A minibinder and its variants against a Paenibacillus DMP19 domain protein

The target was the DNA mimic protein DMP19 C-terminal domain-containing protein from Paenibacillus, or possibly one domain of it.

Target sequence: MDKETVWQSIWQKVENDGQSSLNKYERIWLNVDGLIGDVNGGGLISFFYNHGADNYKETIEDLETIGAESAITLVNNIGSMFPDGVPPVNIEERNEIIDSWEHDELNEFFENLDEQFYAIMDDLENKLEPVIAEAIKLADE

Starting design, a 64-residue minibinder: MREFLKEFREYRKTPEGKKEAKRLMREKLESLGVDFPDELESTNNFLKAFQIFVRLYKRWIFNR

Computed backbone of the complex, before any changes:
Amino acid sequence: MDKETVWQSIWQKVENDGQSSLNKYERIWLNVDGLIGDVNGGGLISFFYNHGADNYKETIEDLETIGAESAITLVNNIGSMFPDGVPPVNIEERNEIIDSWEHDELNEFFENLDEQFYAIMDDLENKLEPVIAEAIKLADE
Amino acid sequence: MREFLKEFREYRKTPEGKKEAKRLMREKLESLGVDFPDELESTNNFLKAFQIFVRLYKRWIFNR
């Protein structure tokens, strides 16, 4: 199967049966691609504001699996700002907390983290490519 | 979408891009055949606007 067809099947599995229905490589592809998309579109804070951080723990695990240590450090810089040191699973709760922050004071901090993430983006994408290849290979079996 | 978001990232960093960010999100959704909801039109917060954009894109994926 081609990459786009496999990608569509991953979304169908999640819709029908939830993220737990994915194999290891499919999960890493979904979670890490989601992080990359959130950062590109809205900055690192968007991962936490959007549904990506519903799977925060799993995303950290998946980044560890592909050796993306710099990405983990950057994600944790915001993740540790939440009460109890970890973002709540519920998106409504995360949105409320983020909306309560003093964004005028935090703007430069967020921009600095975003620039650091942009600087490691190519390396992160390179680490993801073997995972995508394995997911496609298993889909053909 | 990956390529769109990379280009969008660079453009929205400029003063002009910040002002035009919602329009670019609208144009992308329209190119996919996705109706542009009043919710996105009425939002003044970029963070919320992008969240709505992501939700609509995911809906488009599920409905293909």

All structures and binding outcomes here were computed, and none was measured.

The starting design rested on the target through two helices. In helix 1, Leu5 and Phe8 lay against target Gly37 and Gly41, while Arg12 hydrogen-bonded to the target backbone from Val39 to Gly41. Binder Arg2, Lys6 and Lys13 paired with acidic side chains. In helix 4, Phe46, Leu47, Phe50 and Gln51 covered parts of the target from Asp38 to Asn50, and Lys58, Ile61 and Phe62 gathered around target Trp11. This design was the first baseline, meaning the best design so far, on which edits were made and judged.

1. Phe62Ile was predicted to be advantageous and was carried forward. Isoleucine kept the ring's contacts with target Trp11 and Glu15, and a backbone hydrogen bond to target Gln12 appeared. Binder Arg59 also gained a salt bridge to target Glu15. The smaller side chain may have let the helix end settle closer.

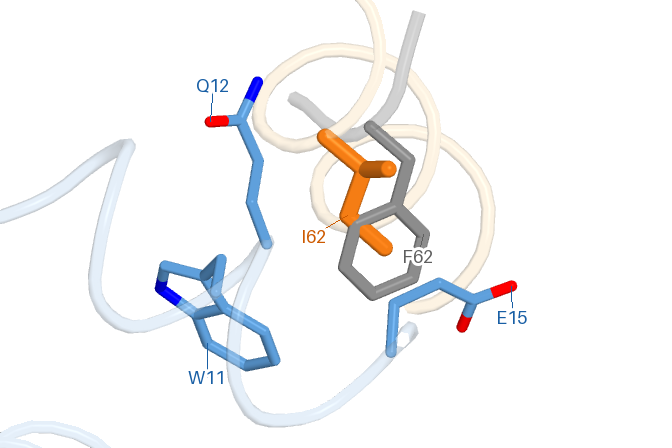
Phe62Ile beside target Trp11, Gln12 and Glu15, with the old side chain gray, the new one orange and target residues blue. Throughout, dashed lines are the polar contacts of just the one model drawn; some don't hold up in repeat predictions, and the text doesn't count them.

2. Phe46Tyr gave a better predicted binder, which became the baseline. Phenylalanine had rested against target Gly42, whereas tyrosine hydrogen-bonded to the backbone of target Gly41. Glycine leaves its backbone accessible, which probably suited the added hydroxyl. Binder Arg2 and Leu5 also gained packing contacts, although Lys6 lost a salt bridge to target Asp122.

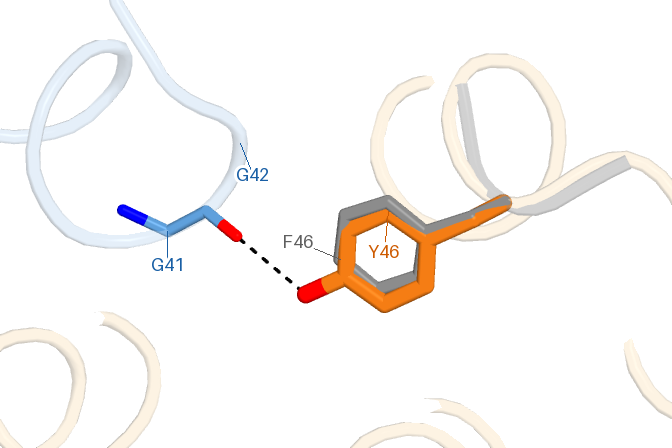
Phe46Tyr with target Gly41 and Gly42.

3. Lys6Glu + Gln51Tyr was predicted to be damaging and was set aside. At binder position 6, a salt bridge to target Glu125 became a close approach of like charges. Tyr51 reached target His51 and Ile91 but lacked glutamine's hydrogen bonds to target Asn95 and the Tyr49 backbone. This design alone could not assign the cost to either edit.

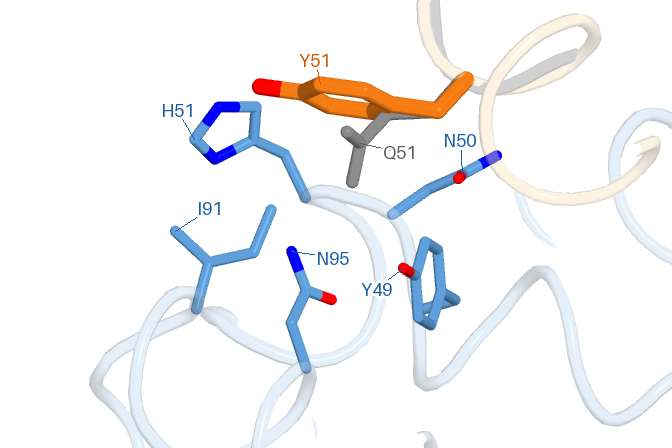
Gln51Tyr among target Tyr49, Asn50, His51, Ile91 and Asn95.

4. Phe8Leu + Phe36Val made the design more likely to bind, by the model, and both edits entered the baseline. Leu8 covered target Gly41 as phenylalanine had, while binder loop position 36 had no lasting target contact before or after. Binder Arg2 traded packing against target Ile36 for a salt bridge to Glu125, and binder Glu10 no longer sat near target Glu115. Better charge pairing may have helped, but neither edit could be credited separately.

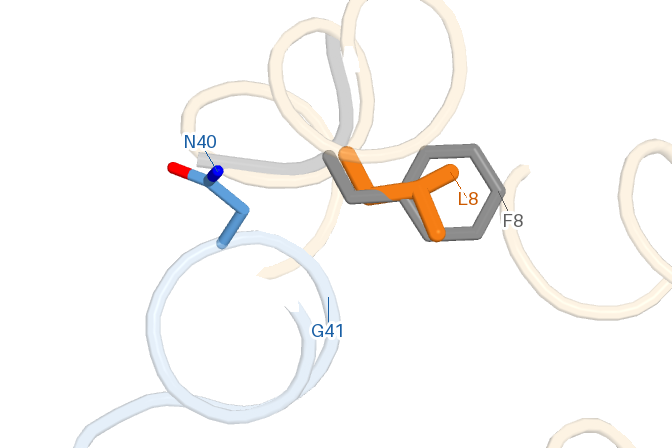
Phe8Leu next to target Asn40 and Gly41.

5. Asn63Thr was predicted to be neutral, leaving the baseline unchanged. Both side chains only grazed target Gln8, so there was probably little to gain or lose.

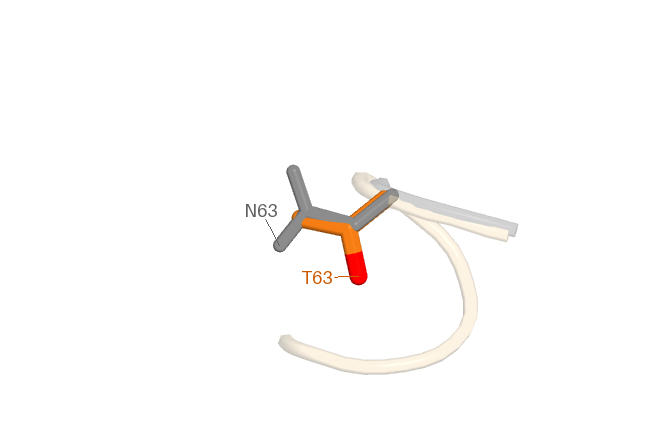
Asn63Thr, with no target residue near enough to draw.

6. Lys6Glu alone was predicted to be tolerated, though it was not kept. Lysine's contact with target Asn40 and salt bridge to Glu125 gave way to a like-charge pairing with Glu125. Water can screen such charges, which might explain the indifference. The result pointed to Gln51Tyr as the likelier liability in design 3, although the baseline had since changed.

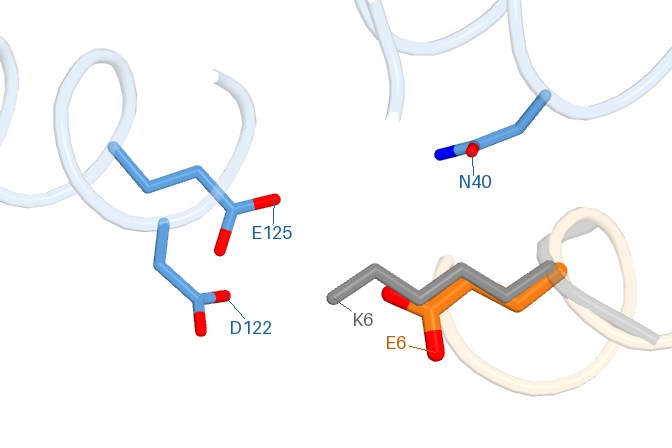
Lys6Glu near target Asn40, Asp122 and Glu125.

7. Arg2Ser + Leu5Lys left predicted binding about the same, and the baseline stood. Serine gave up arginine's salt bridges to target Asp33 and Glu125. Lys5 still lay against target Gly37 and Asn40 but left Gly41, and its long hydrocarbon stem may have partly stood in for leucine.

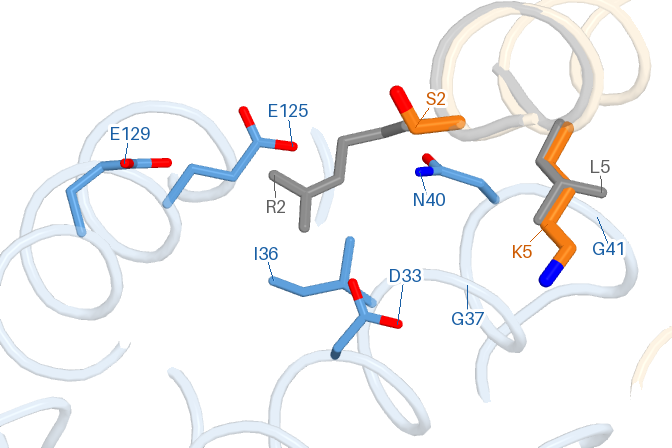
Arg2Ser + Leu5Lys with target residues including Asp33, Gly37, Asn40 and Glu125.

8. With Arg2Ser + Leu5Tyr, the design was about as likely to bind, by the model, and was not adopted. Tyr5 preserved leucine's contacts with target Gly37, Asn40 and Gly41. The salt bridges from binder Arg2 and Lys13 disappeared, perhaps offset by a new hydrogen bond between the backbones of binder Arg9 and target Asn40.

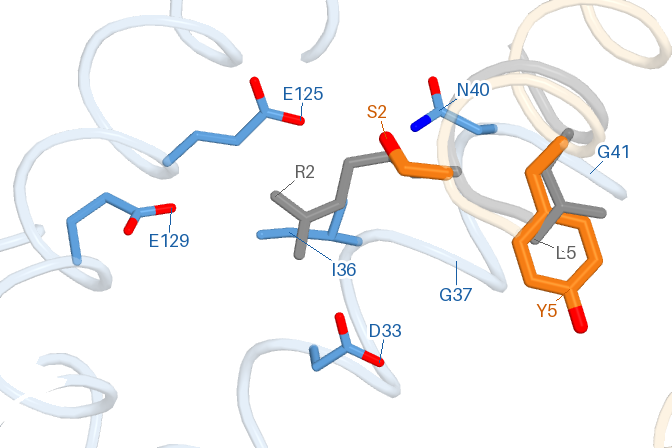
Arg2Ser + Leu5Tyr with target residues including Gly37, Asn40, Gly41 and Glu125.

9. Ile62Thr was predicted to be tolerated without benefit, so isoleucine stayed. Threonine still touched target Glu15 but lost the contact with Trp11 and the backbone bond to Gln12. That bond therefore seemed insufficient to explain design 1. A compact, branched shape, shared by isoleucine and threonine, may have mattered more.

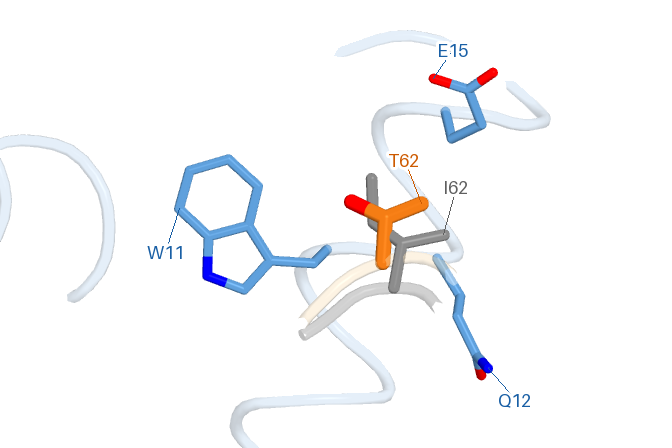
Ile62Thr beside target Trp11, Gln12 and Glu15.

10. Arg2Gln yielded a comparable predicted binder and was not carried forward. In place of salt bridges to target Asp33 and Glu125, glutamine hydrogen-bonded to target Asp33 and Asn40 and leaned on Ile36. Together with the serine variants, this suggested that position 2 did not need a positive charge.

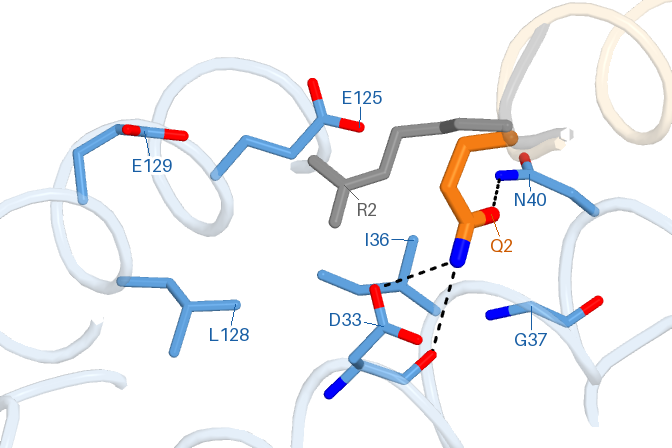
Arg2Gln with target residues including Asp33, Ile36, Asn40 and Glu125.

11. Leu47Val + Gln51Trp produced a poorer predicted binder, and both edits were dropped. Val47 stayed on target Tyr49 but exchanged Ile45 for Ser46. Trp51 lay against target Asn50 and His51 without glutamine's hydrogen bonds, and binder Arg2 and Leu5 lost contacts too. As in design 3, an aromatic residue at position 51 accompanied a decline, though valine may have contributed.

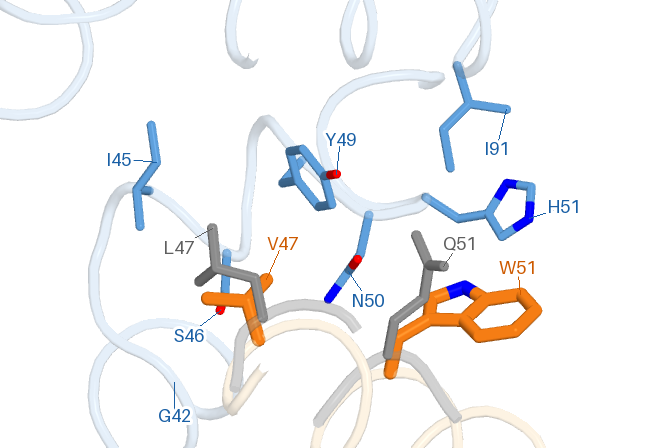
Leu47Val + Gln51Trp with target residues including Ile45, Ser46, Tyr49, Asn50 and His51.

12. Lys13His made no clear difference to predicted binding, and lysine remained. Histidine lost the salt bridge to target Glu115 and only brushed target Glu111. This charge pair along helix 1 also appeared dispensable.

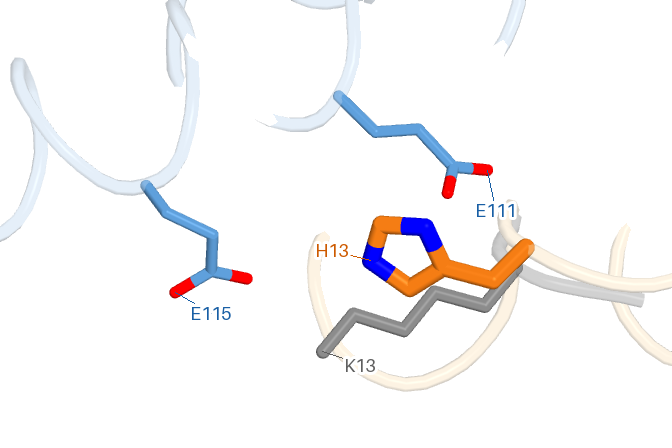
Lys13His near target Glu111 and Glu115.

13. Arg12Ile was predicted to be severely damaging and was rejected. Arginine had hydrogen-bonded to target Tyr118 and the backbone of Val39 and Asn40, rested on Gly42 and formed a salt bridge with Asp114. The variant could not be placed reliably on the target, so its contacts were unknown. Isoleucine has neither arginine's reach nor its side-chain hydrogen-bond donors, so it probably removed an anchor.

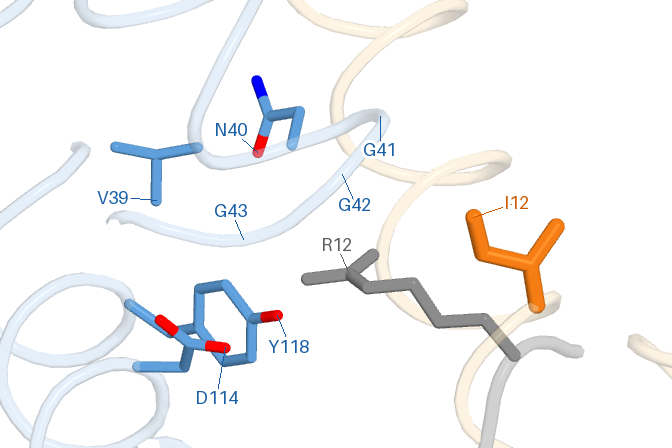
Arg12Ile laid onto the baseline's pose, with target residues including Val39, Asn40, Asp114 and Tyr118.

14. Lys6Thr was predicted to be neutral, and the baseline held. Threonine made only a glancing contact with target Asn40 and lost the salt bridge to target Glu125. As with glutamate alone, losing that bridge seemed to cost little.

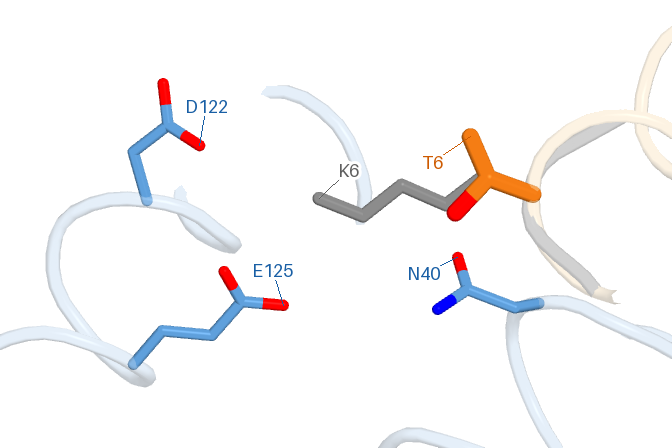
Lys6Thr near target Asn40, Asp122 and Glu125.

15. Ile61Thr left the design neither more nor less likely to bind, by the model, and was not retained. Threonine stopped packing against target Gln8 but kept the backbone hydrogen bond to it and the contact with target Trp11, which apparently sufficed.

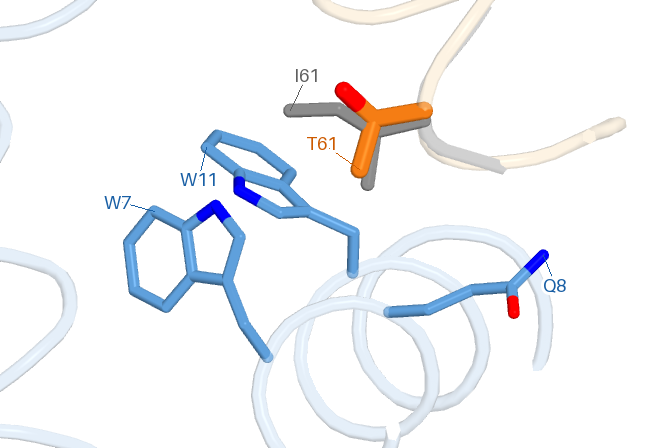
Ile61Thr beside target Trp7, Gln8 and Trp11.

16. Phe50Tyr was predicted to be tolerated but did not replace the baseline. The ring still covered target Asp38, Gly41, Gly42 and Ser46, and tyrosine added hydrogen bonds to target Asp38 and the Gly37 backbone. These bonds may only have repaid the cost of removing water from the hydroxyl.

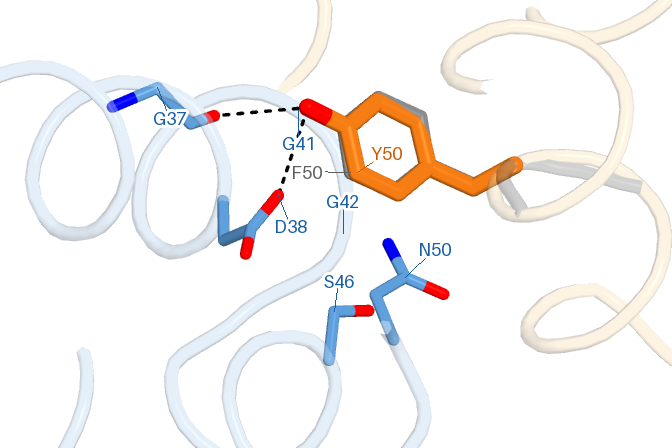
Phe50Tyr with target residues including Gly37, Asp38, Gly41, Gly42 and Ser46.

17. Asn45Trp made binding less likely, by the model, and was discarded. From a binder loop, asparagine had hydrogen-bonded to target Tyr49 and Asp99, whereas tryptophan found no stable partner. Binder Arg12 also lost its bonds to target Tyr118 and the Val39 backbone. These losses probably outweighed new contacts from binder Arg9, Lys13 and Lys18.

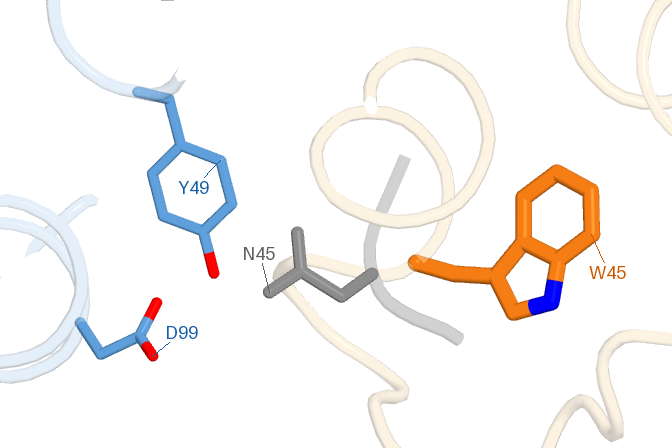
Asn45Trp with target Tyr49 and Asp99.

The best overall was design 4, which carried Phe8Leu + Phe36Val + Phe46Tyr + Phe62Ile and was a far better predicted binder than the start.

Final sequence: MREFLKELREYRKTPEGKKEAKRLMREKLESLGVDVPDELESTNNYLKAFQIFVRLYKRWIINR

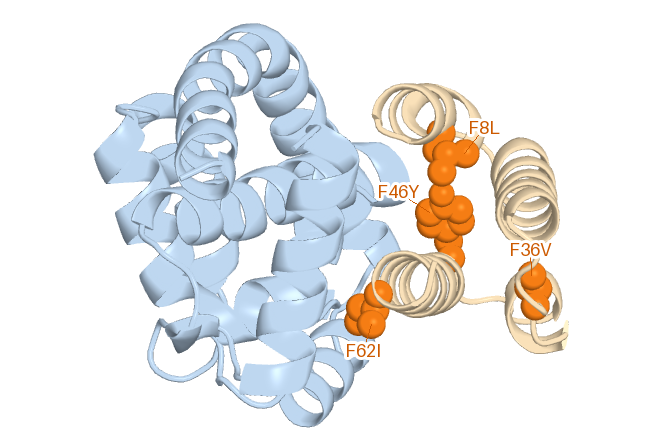
The final complex, with the target pale blue, the binder pale orange and side chains that differ from the start as orange spheres.

The predictions favored a binder that covered the target's glycine-rich stretch from Gly37 to Gly42 and hydrogen-bonded to its backbone. Binder Arg12 appeared central, and tyrosine was preferred to phenylalanine at position 46. Leucines at 5 and 8 and either phenylalanine or tyrosine at 50 supplied the packing. Near target Tyr49, the favored designs kept the amides of binder Asn45 and Gln51, while near target Trp11, compact isoleucine or threonine suited binder positions 61 and 62. The positive charges at binder positions 2, 6 and 13 were each replaceable. The changes to avoid were a short hydrophobic residue at 12, tryptophan at 45 and probably, judging from paired edits only, a large aromatic residue at 51.